# Side-chain replacements in a minibinder against an HNH domain-containing protein

The target was an HNH domain-containing protein from Pseudomonadota, or possibly a single domain of it.

Target sequence: MPTAIQRHRHQAFQTQSQRCFYCGAPMWETDPSKFAAHFRLSIAEAGHFRCTAEHLVARKDGGKNIGANISAACLFCNRTRHRAANALPSEQFQKKVRQRLKQGKWHPPHILLALHMGISNRPSEE

Starting binder sequence: MSDKALKQFYKENPIIEKAFKTAEEIFEIAEKAGIKLSKKEATEIFKAALKKHRILDKLKEKR

Backbone model:
């Protein structure tokens, strides 16, 4: 049975049209296989876009496990936010991500190219 | 589904979209010449296209 957090993540995922709260990239929830095949990514590369539950207000700061406080964020953005000892507040982090993304400086270029190649159905590599 | 999400992603990020279109032109030229680009080479071309369009965008802001 899914946990309350998993239900809230899934609801956020649907409400957000399957897009990451921070970077807006498409995500997958449970099985990377179709995502990886569609975008011609390795399973490891597709892992960047795994949908995770993100507390907008961290639990240590009083954040609750309620739908209003849980967004869906890709693993790459979630991991990057929490790598720092003092993670930025959610809204500040979102602004940082979107600013860097507008310059093409957020996701690794090879992954970003693979996402785009999936739309064009362009055969990839060697 | 994920195609709709990805299309919206590019609509919100025109530098990325422009960079891909630039790189795609080069990929097409290579294909017609019978040159097979490695994944690494294609990535480097796309990286260069991103840099080009970042510079062009800055120039538009200055007029």
């Amino acid at each position: 049975m899914p946990t309350a957090i998993q239900r809230h993540r899934h609801q956020a995922f649907q409400t957000q049209s399957q897009r990451c709260f921070y970077c807006g990239a498409p995500m997958w929830e449970t099985d990377p296989s179709k995502f990886a095949a569609h975008f011609r990514l390795s399973i490891a590369e597709a892992g960047h876009f795994r949908c995770t539950a993100e507390h907008l207000v961290a639990r240590k700061d009083g954040g609750k496990n309620i739908g209003a406080n849980i967004s869906a964020a890709c693993l790459f953005c979630n991991r990057t936010r929490h790598r720092a000892a003092n993670a930025l507040p959610s809204e500040q982090f979102q602004k940082k991500v979107r600013q860097r993304l507008k310059q093409g400086k957020w996701h690794p270029p090879h992954i970003l190219l693979a996402l785009h190649m999936g739309i064009s159905n362009r055969p990839s590599e060697e | 589904m994920s195609d709709k999400a990805l299309k919206q992603f590019y609509k919100e990020n025109p530098i990325i979209e422009k960079a891909f279109k630039t790189a795609e032109e080069i990929f097409e030229i290579a294909e017609k010449a019978g040159i097979k680009l490695s994944k690494k080479e294609a990535t480097e071309i796309f990286k260069a296209a991103l840099k080009k369009h970042r510079i062009l965008d800055k120039l538009k802001e200055k007029r």

All structures and outcomes described here were predicted by computation, and none was measured in an experiment.

## A5L

A5L was expected to leave binding about as it was. In the binder's first helix, Ala5 lay against the target's Arg19 and Pro26. The longer leucine stayed with Arg19 but traded Pro26 for Ser17. Elsewhere, binder Asp3 reached target Ile119, and binder Phe9 reached target His107. These shifts apparently brought little net benefit, so the starting design remained the parent, meaning the best design so far and the basis for the next variant.

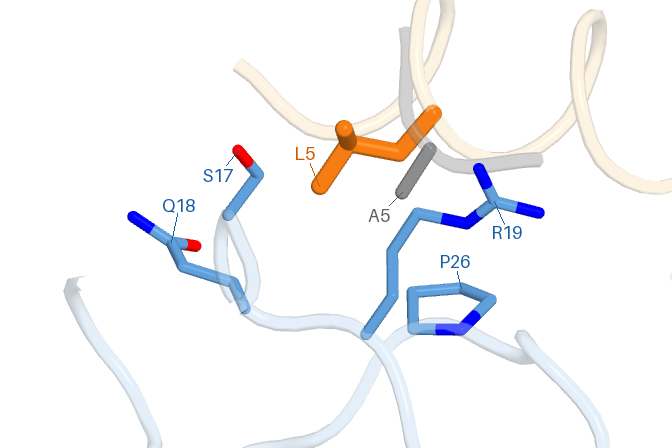
A5L, with the old side chain in gray, the new one in orange, and target residues Ser17, Gln18, Arg19 and Pro26 in blue. Each close-up shows one of several predicted models, with close polar atoms joined by dashes; the description keeps to bonds found in a majority of the models.

## K7L

The K7L variant was predicted to gain affinity. Neither lysine nor leucine held a steady contact with the target from this position in the first helix, and the differences appeared elsewhere. Binder Glu24 gained a hydrogen bond to target His116, while binder Phe9 and Phe20 met target His107 and Leu112, respectively. The binder's Tyr10, Ile16 and Phe20 lost their respective contacts with the target's Ile119, Leu101 and Met117.

This mixture did not clearly explain the result. Leucine suits a helix and may have steadied the binder or changed how it sat. K7L was carried forward.

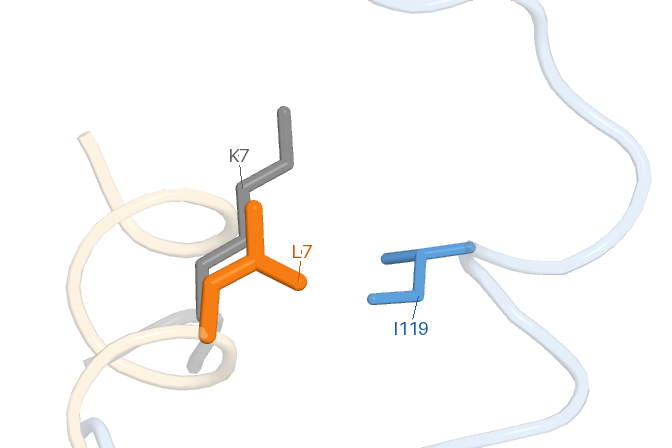
K7L, shown with target residue Ile119.

## F20L

With F20L, the modelled binder was likely tighter than the parent. Phe20, in the second helix, had rested on the target's Leu112, Leu113 and His116. Leucine kept Leu113 and His116 and gave up Leu112, so the improvement did not come from an added contact. A smaller, more adaptable hydrophobic side chain may have fitted against this target helix more comfortably than a rigid ring. The variant became the parent.

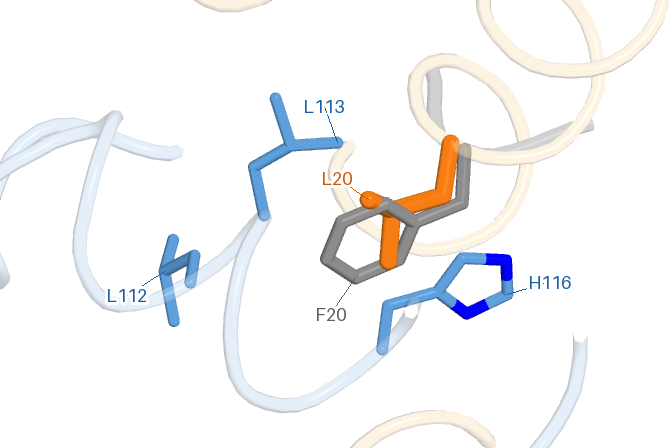
F20L beside target residues Leu112, Leu113 and His116.

## E24D and K39F

Together, E24D and K39F were expected to improve binding. In the binder's second helix, Glu24 had formed hydrogen bonds with target His116 and Ser120, and the shorter aspartate kept only the bond to His116. In the third helix, Lys39 had merely grazed target Glu45, whereas phenylalanine settled against the target's His110, Leu113, Ala114 and Met117. Binder Asp3 also picked up target Ile119.

Covering a largely nonpolar patch with an aromatic ring was a plausible source of the gain, but neither replacement was tried alone, so the credit could not be assigned. Both were carried forward.

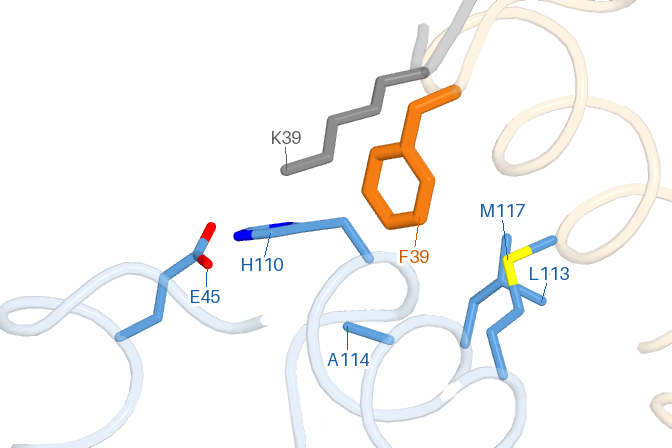
K39F with target residues Glu45, His110, Leu113, Ala114 and Met117.

## A42K

The A42K variant was predicted to keep roughly the parent's affinity. Ala42, in the third helix, sat just within reach of the target's Leu113 and Met117. Lysine made fuller contact with Met117, presumably through the hydrocarbon part of its side chain. Any benefit may have been offset by the cost of restraining such a flexible residue, and the replacement was not kept.

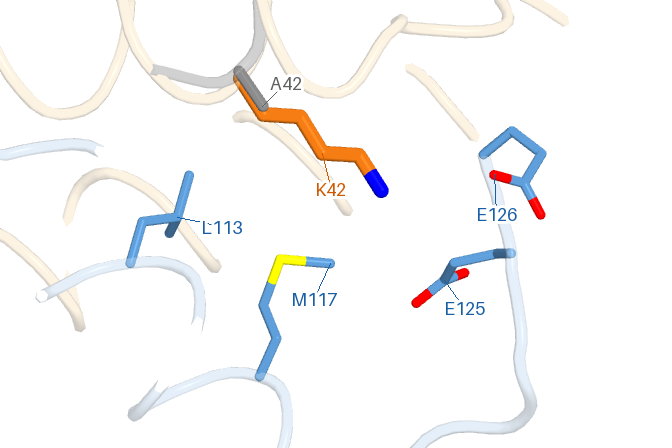
A42K with target residues Leu113, Met117, Glu125 and Glu126.

## I15V

For I15V, predicted binding was about on par with the parent. Ile15, in the second helix, had leaned on target Gln103, and valine leaned on the neighboring Lys102 instead. Both side chains are branched and hydrophobic, and losing one carbon seemed only to exchange one contact for a comparable one. The parent retained Ile15.

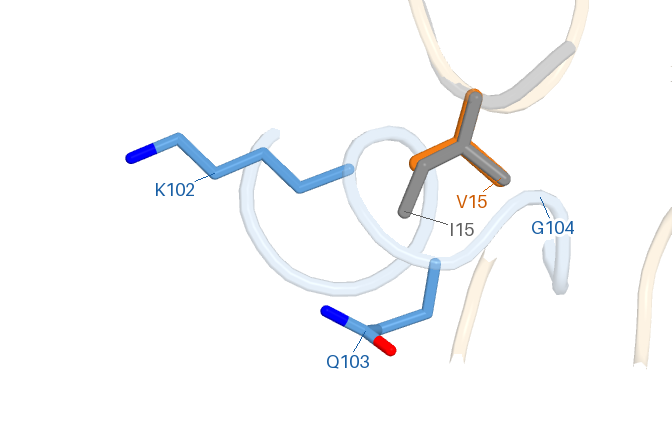
I15V near target residues Lys102, Gln103 and Gly104.

## F39M

F39M was expected to make little difference to binding. Methionine at binder position 39 lost the ring's contact with target His110 but still covered Leu113, Ala114 and Met117. This suggested that the patch did not require an aromatic residue and could accept another sizable nonpolar one. The binder kept Phe39.

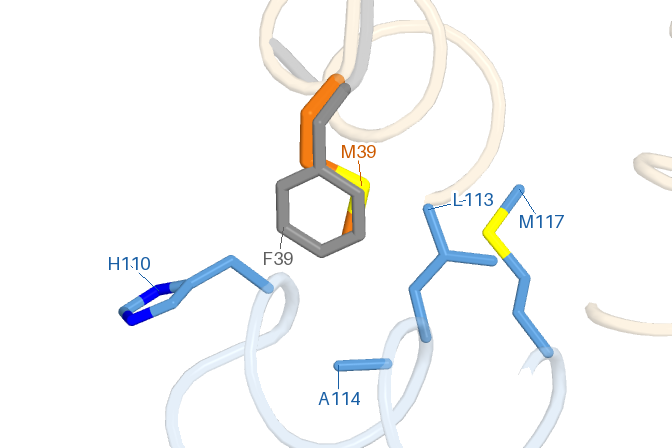
F39M with target residues His110, Leu113, Ala114 and Met117.

## E12P

The E12P variant was predicted to lose a great deal of affinity. Glu12, at the end of the first helix, had formed a salt bridge with target Arg19. With proline there, the binder could not be placed reliably on the target, so its new contacts were unknown. Proline removes both the negative charge and the backbone amide hydrogen used in helical hydrogen bonding. The lost charge pair, a distorted helix or both could have been responsible. The replacement was dropped.

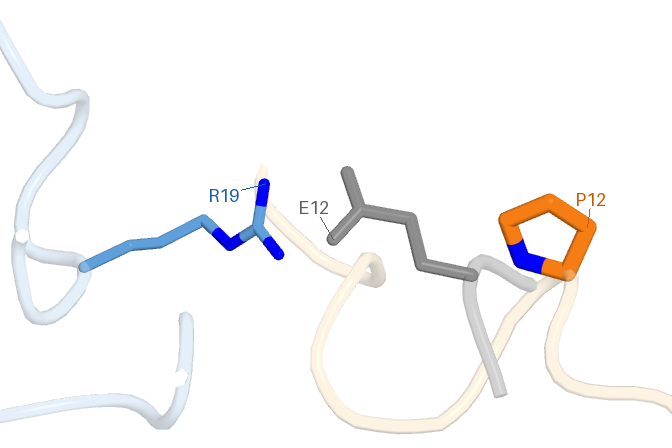
E12P laid onto the parent's pose, with target residue Arg19.

## M1K

With M1K, the computed binder was likely about as tight as the parent. Methionine and lysine alike only brushed target Gln18 from the binder's N-terminus, which probably contributed little to the interface. Binder Tyr10 lost its contact with target His116 without an evident penalty. The parent was unchanged.

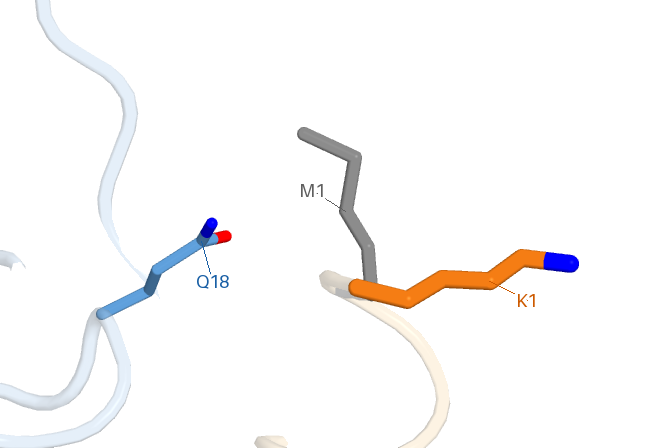
M1K next to target residue Gln18.

## L20G

L20G was expected to weaken binding severely. Binder Leu20 had lain against the target's Leu113 and His116, and the glycine variant gave no trustworthy bound arrangement. Glycine has no side chain to cover that surface and also tends to loosen a helix. Read alongside F20L, the result suggested that smaller was helpful only up to a point, and that position 20 was best served by a medium-sized hydrophobic residue. Leu20 stayed.

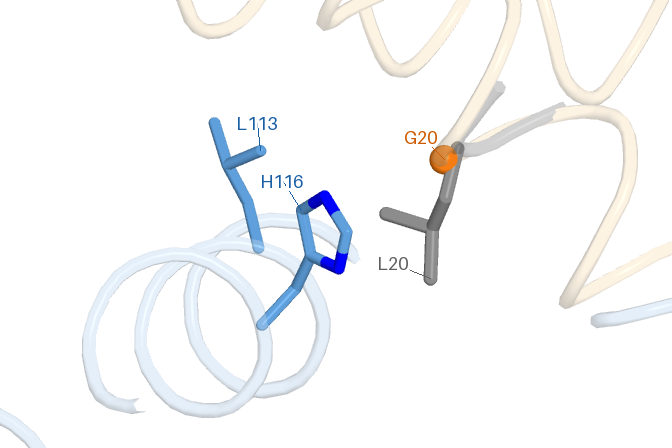
L20G superimposed on the parent's pose, with target residues Leu113 and His116.

## D3R

The D3R variant kept about the same predicted affinity. Asp3, early in the first helix, had formed a hydrogen bond with target His38 and touched target Ile119. Arginine remained against Ile119 and bonded to that residue's backbone in place of His38, while binder Tyr10 lost contact with target His116. One hydrogen bond may have substituted for the other, which would explain why reversing the charge was tolerated. D3R was not adopted.

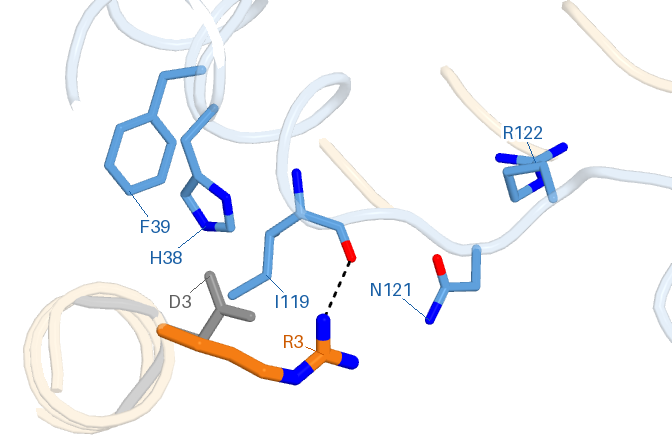
D3R with target residues His38, Phe39, Ile119, Asn121 and Arg122.

## F46I

With F46I, the modelled binder was likely looser than the parent. From the third helix, Phe46 had spanned the target's Pro109, Leu112 and Leu113. Isoleucine no longer reached Leu112. Nearby, target Leu113 gained a contact with binder Ala42 and lost one with binder Leu20. The shorter, branched side chain probably filled this space less well, so a reduction in size resembling the one favored at position 20 did not suit position 46. Phe46 was retained.

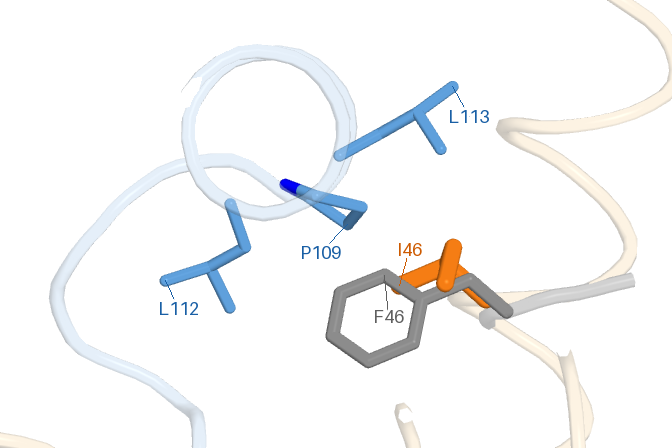
F46I against target residues Pro109, Leu112 and Leu113.

## S2K and F39E

The combination of S2K and F39E was expected to weaken binding greatly. Binder Ser2, at the start of the first helix, had sat against the target's Pro26 and Phe39, but lysine found no lasting partner. At the binder's own position 39, glutamate gave up the contacts with target Leu113, Ala114 and Met117 and only skimmed Pro108 and His110.

A carboxylate is costly to bury against nonpolar side chains, which would fit the way phenylalanine and methionine occupied this patch while lysine and glutamate did not. However, both positions lost contacts, and their shares of the decline could not be separated. Neither replacement was kept.

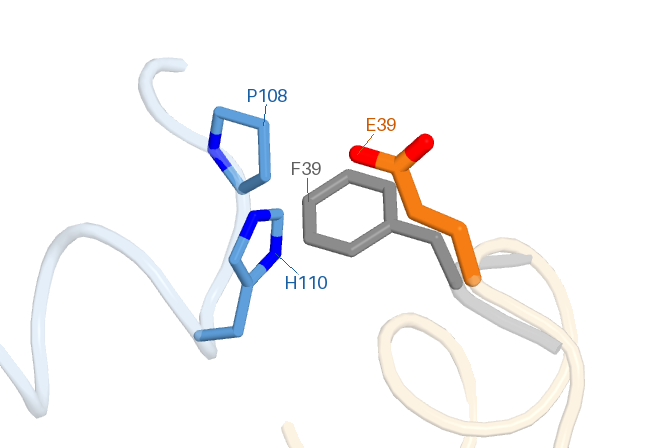
F39E, with the parent binder laid onto the variant's pose and target residues Pro108 and His110 drawn.

## I16A

The I16A variant was predicted to lose affinity. Ile16, in the second helix, had fitted against the target's Gly104 and Leu112, whereas alanine made no consistent contact. Binder Tyr10 gained a hydrogen bond to the backbone of target Leu112, and binder Asn13 met target Leu101, but these apparently did not make up for the missing hydrophobic bulk. The parent kept Ile16.

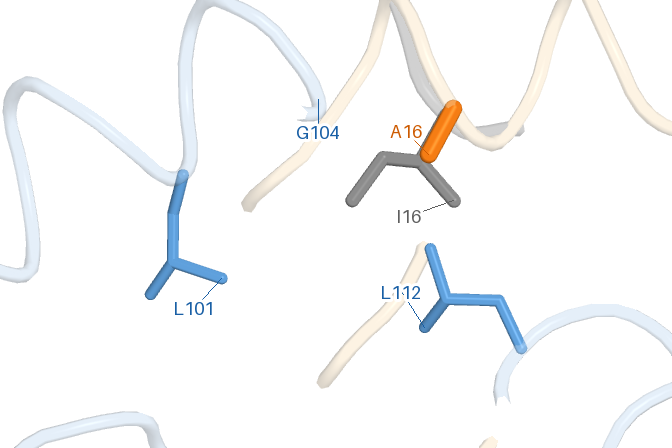
I16A with target residues Leu101, Gly104 and Leu112.

## A5L and Y10F

With A5L and Y10F together, predicted binding was tighter than the parent's. Both positions lay in the first helix, and both kept their partners: Leu5 touched the target's Arg19 and Pro26, and Phe10 touched its His116 and Ile119. Binder Asn13 gained a contact with target Leu101.

The contacts alone explained little, although a larger side chain at position 5 and removal of the hydroxyl at position 10 may have improved nonpolar burial. A5L had been neutral by itself, but in a different parent, so the gain could not be assigned to Y10F alone. Both replacements were carried forward.

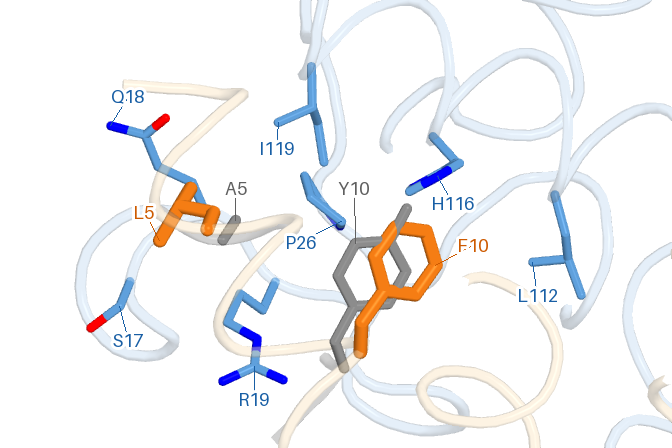
A5L and Y10F with target residues Ser17, Gln18, Arg19, Pro26, Leu112, His116 and Ile119.

## L6I

L6I was expected to leave binding essentially unchanged. In the first helix, leucine and isoleucine both nestled among the target's Pro26, Phe39, Leu115 and Ile119. The two have the same size and differ in branching, a distinction that seemed to matter little to this hydrophobic site. Leu6 was kept.

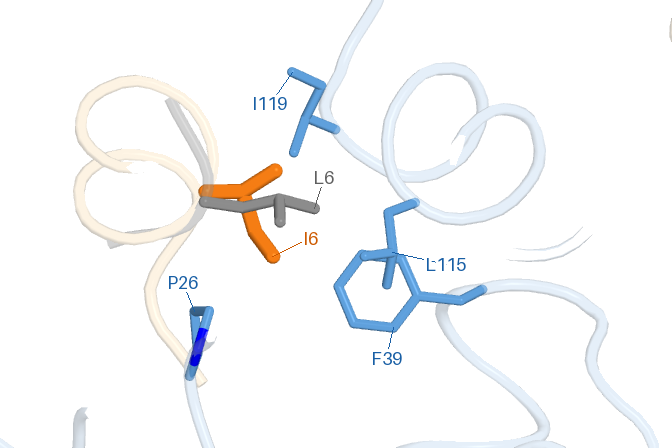
L6I among target residues Pro26, Phe39, Leu115 and Ile119.

## The resulting design

The best design overall was the variant that added A5L and Y10F to the earlier K7L, F20L, E24D and K39F. It was predicted to bind far better than the starting design, and its interface was modelled with confidence. In this complex, binder Leu7 touched target Ile119, although it had shown no steady contact when first introduced.

Final binder sequence: MSDKLLLQFFKENPIIEKALKTADEIFEIAEKAGIKLSFKEATEIFKAALKKHRILDKLKEKR

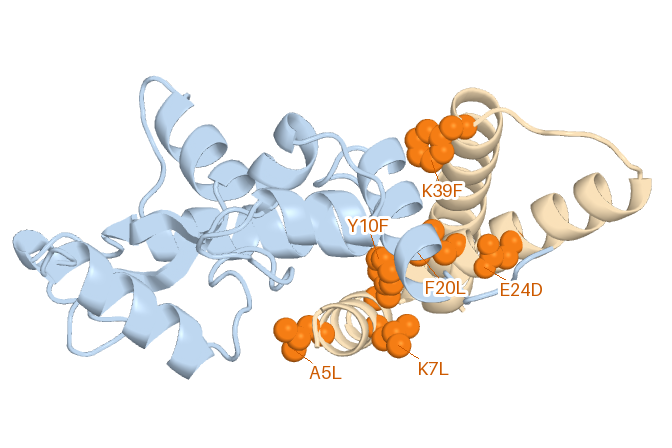
The whole final complex, with the target in pale blue, the binder in pale orange and the side chains that differ from the start as orange spheres.

## What this target wants from a binder

The predictions favored broad hydrophobic coverage of the target's helical stretch from Pro109 to Ile119, with side-chain size matched to each site. On the binder, that meant phenylalanine over isoleucine at position 46, leucine over phenylalanine or glycine at 20, isoleucine over alanine at 16, and a large nonpolar residue, phenylalanine or methionine, at 39. In the first helix, they favored Leu7 and the pairing of Leu5 with Phe10, and accepted either leucine or isoleucine at 6.

Polar contacts accompanied this surface in the favored design: binder Glu12 paired with target Arg19, and binder Asp24 bonded to target His116. The binder's Phe9, Phe27, Thr43 and Arg54 were among the other interface residues, but they were never varied, so their preferences remained unknown. Binder positions 1, 3, 15 and 42 tolerated the replacements tried without predicted benefit.

The predictions argued against trimming the binder's side chains at 16 and 46, and most strongly against proline at 12, glycine at 20, and the combination of lysine at 2 with glutamate at 39.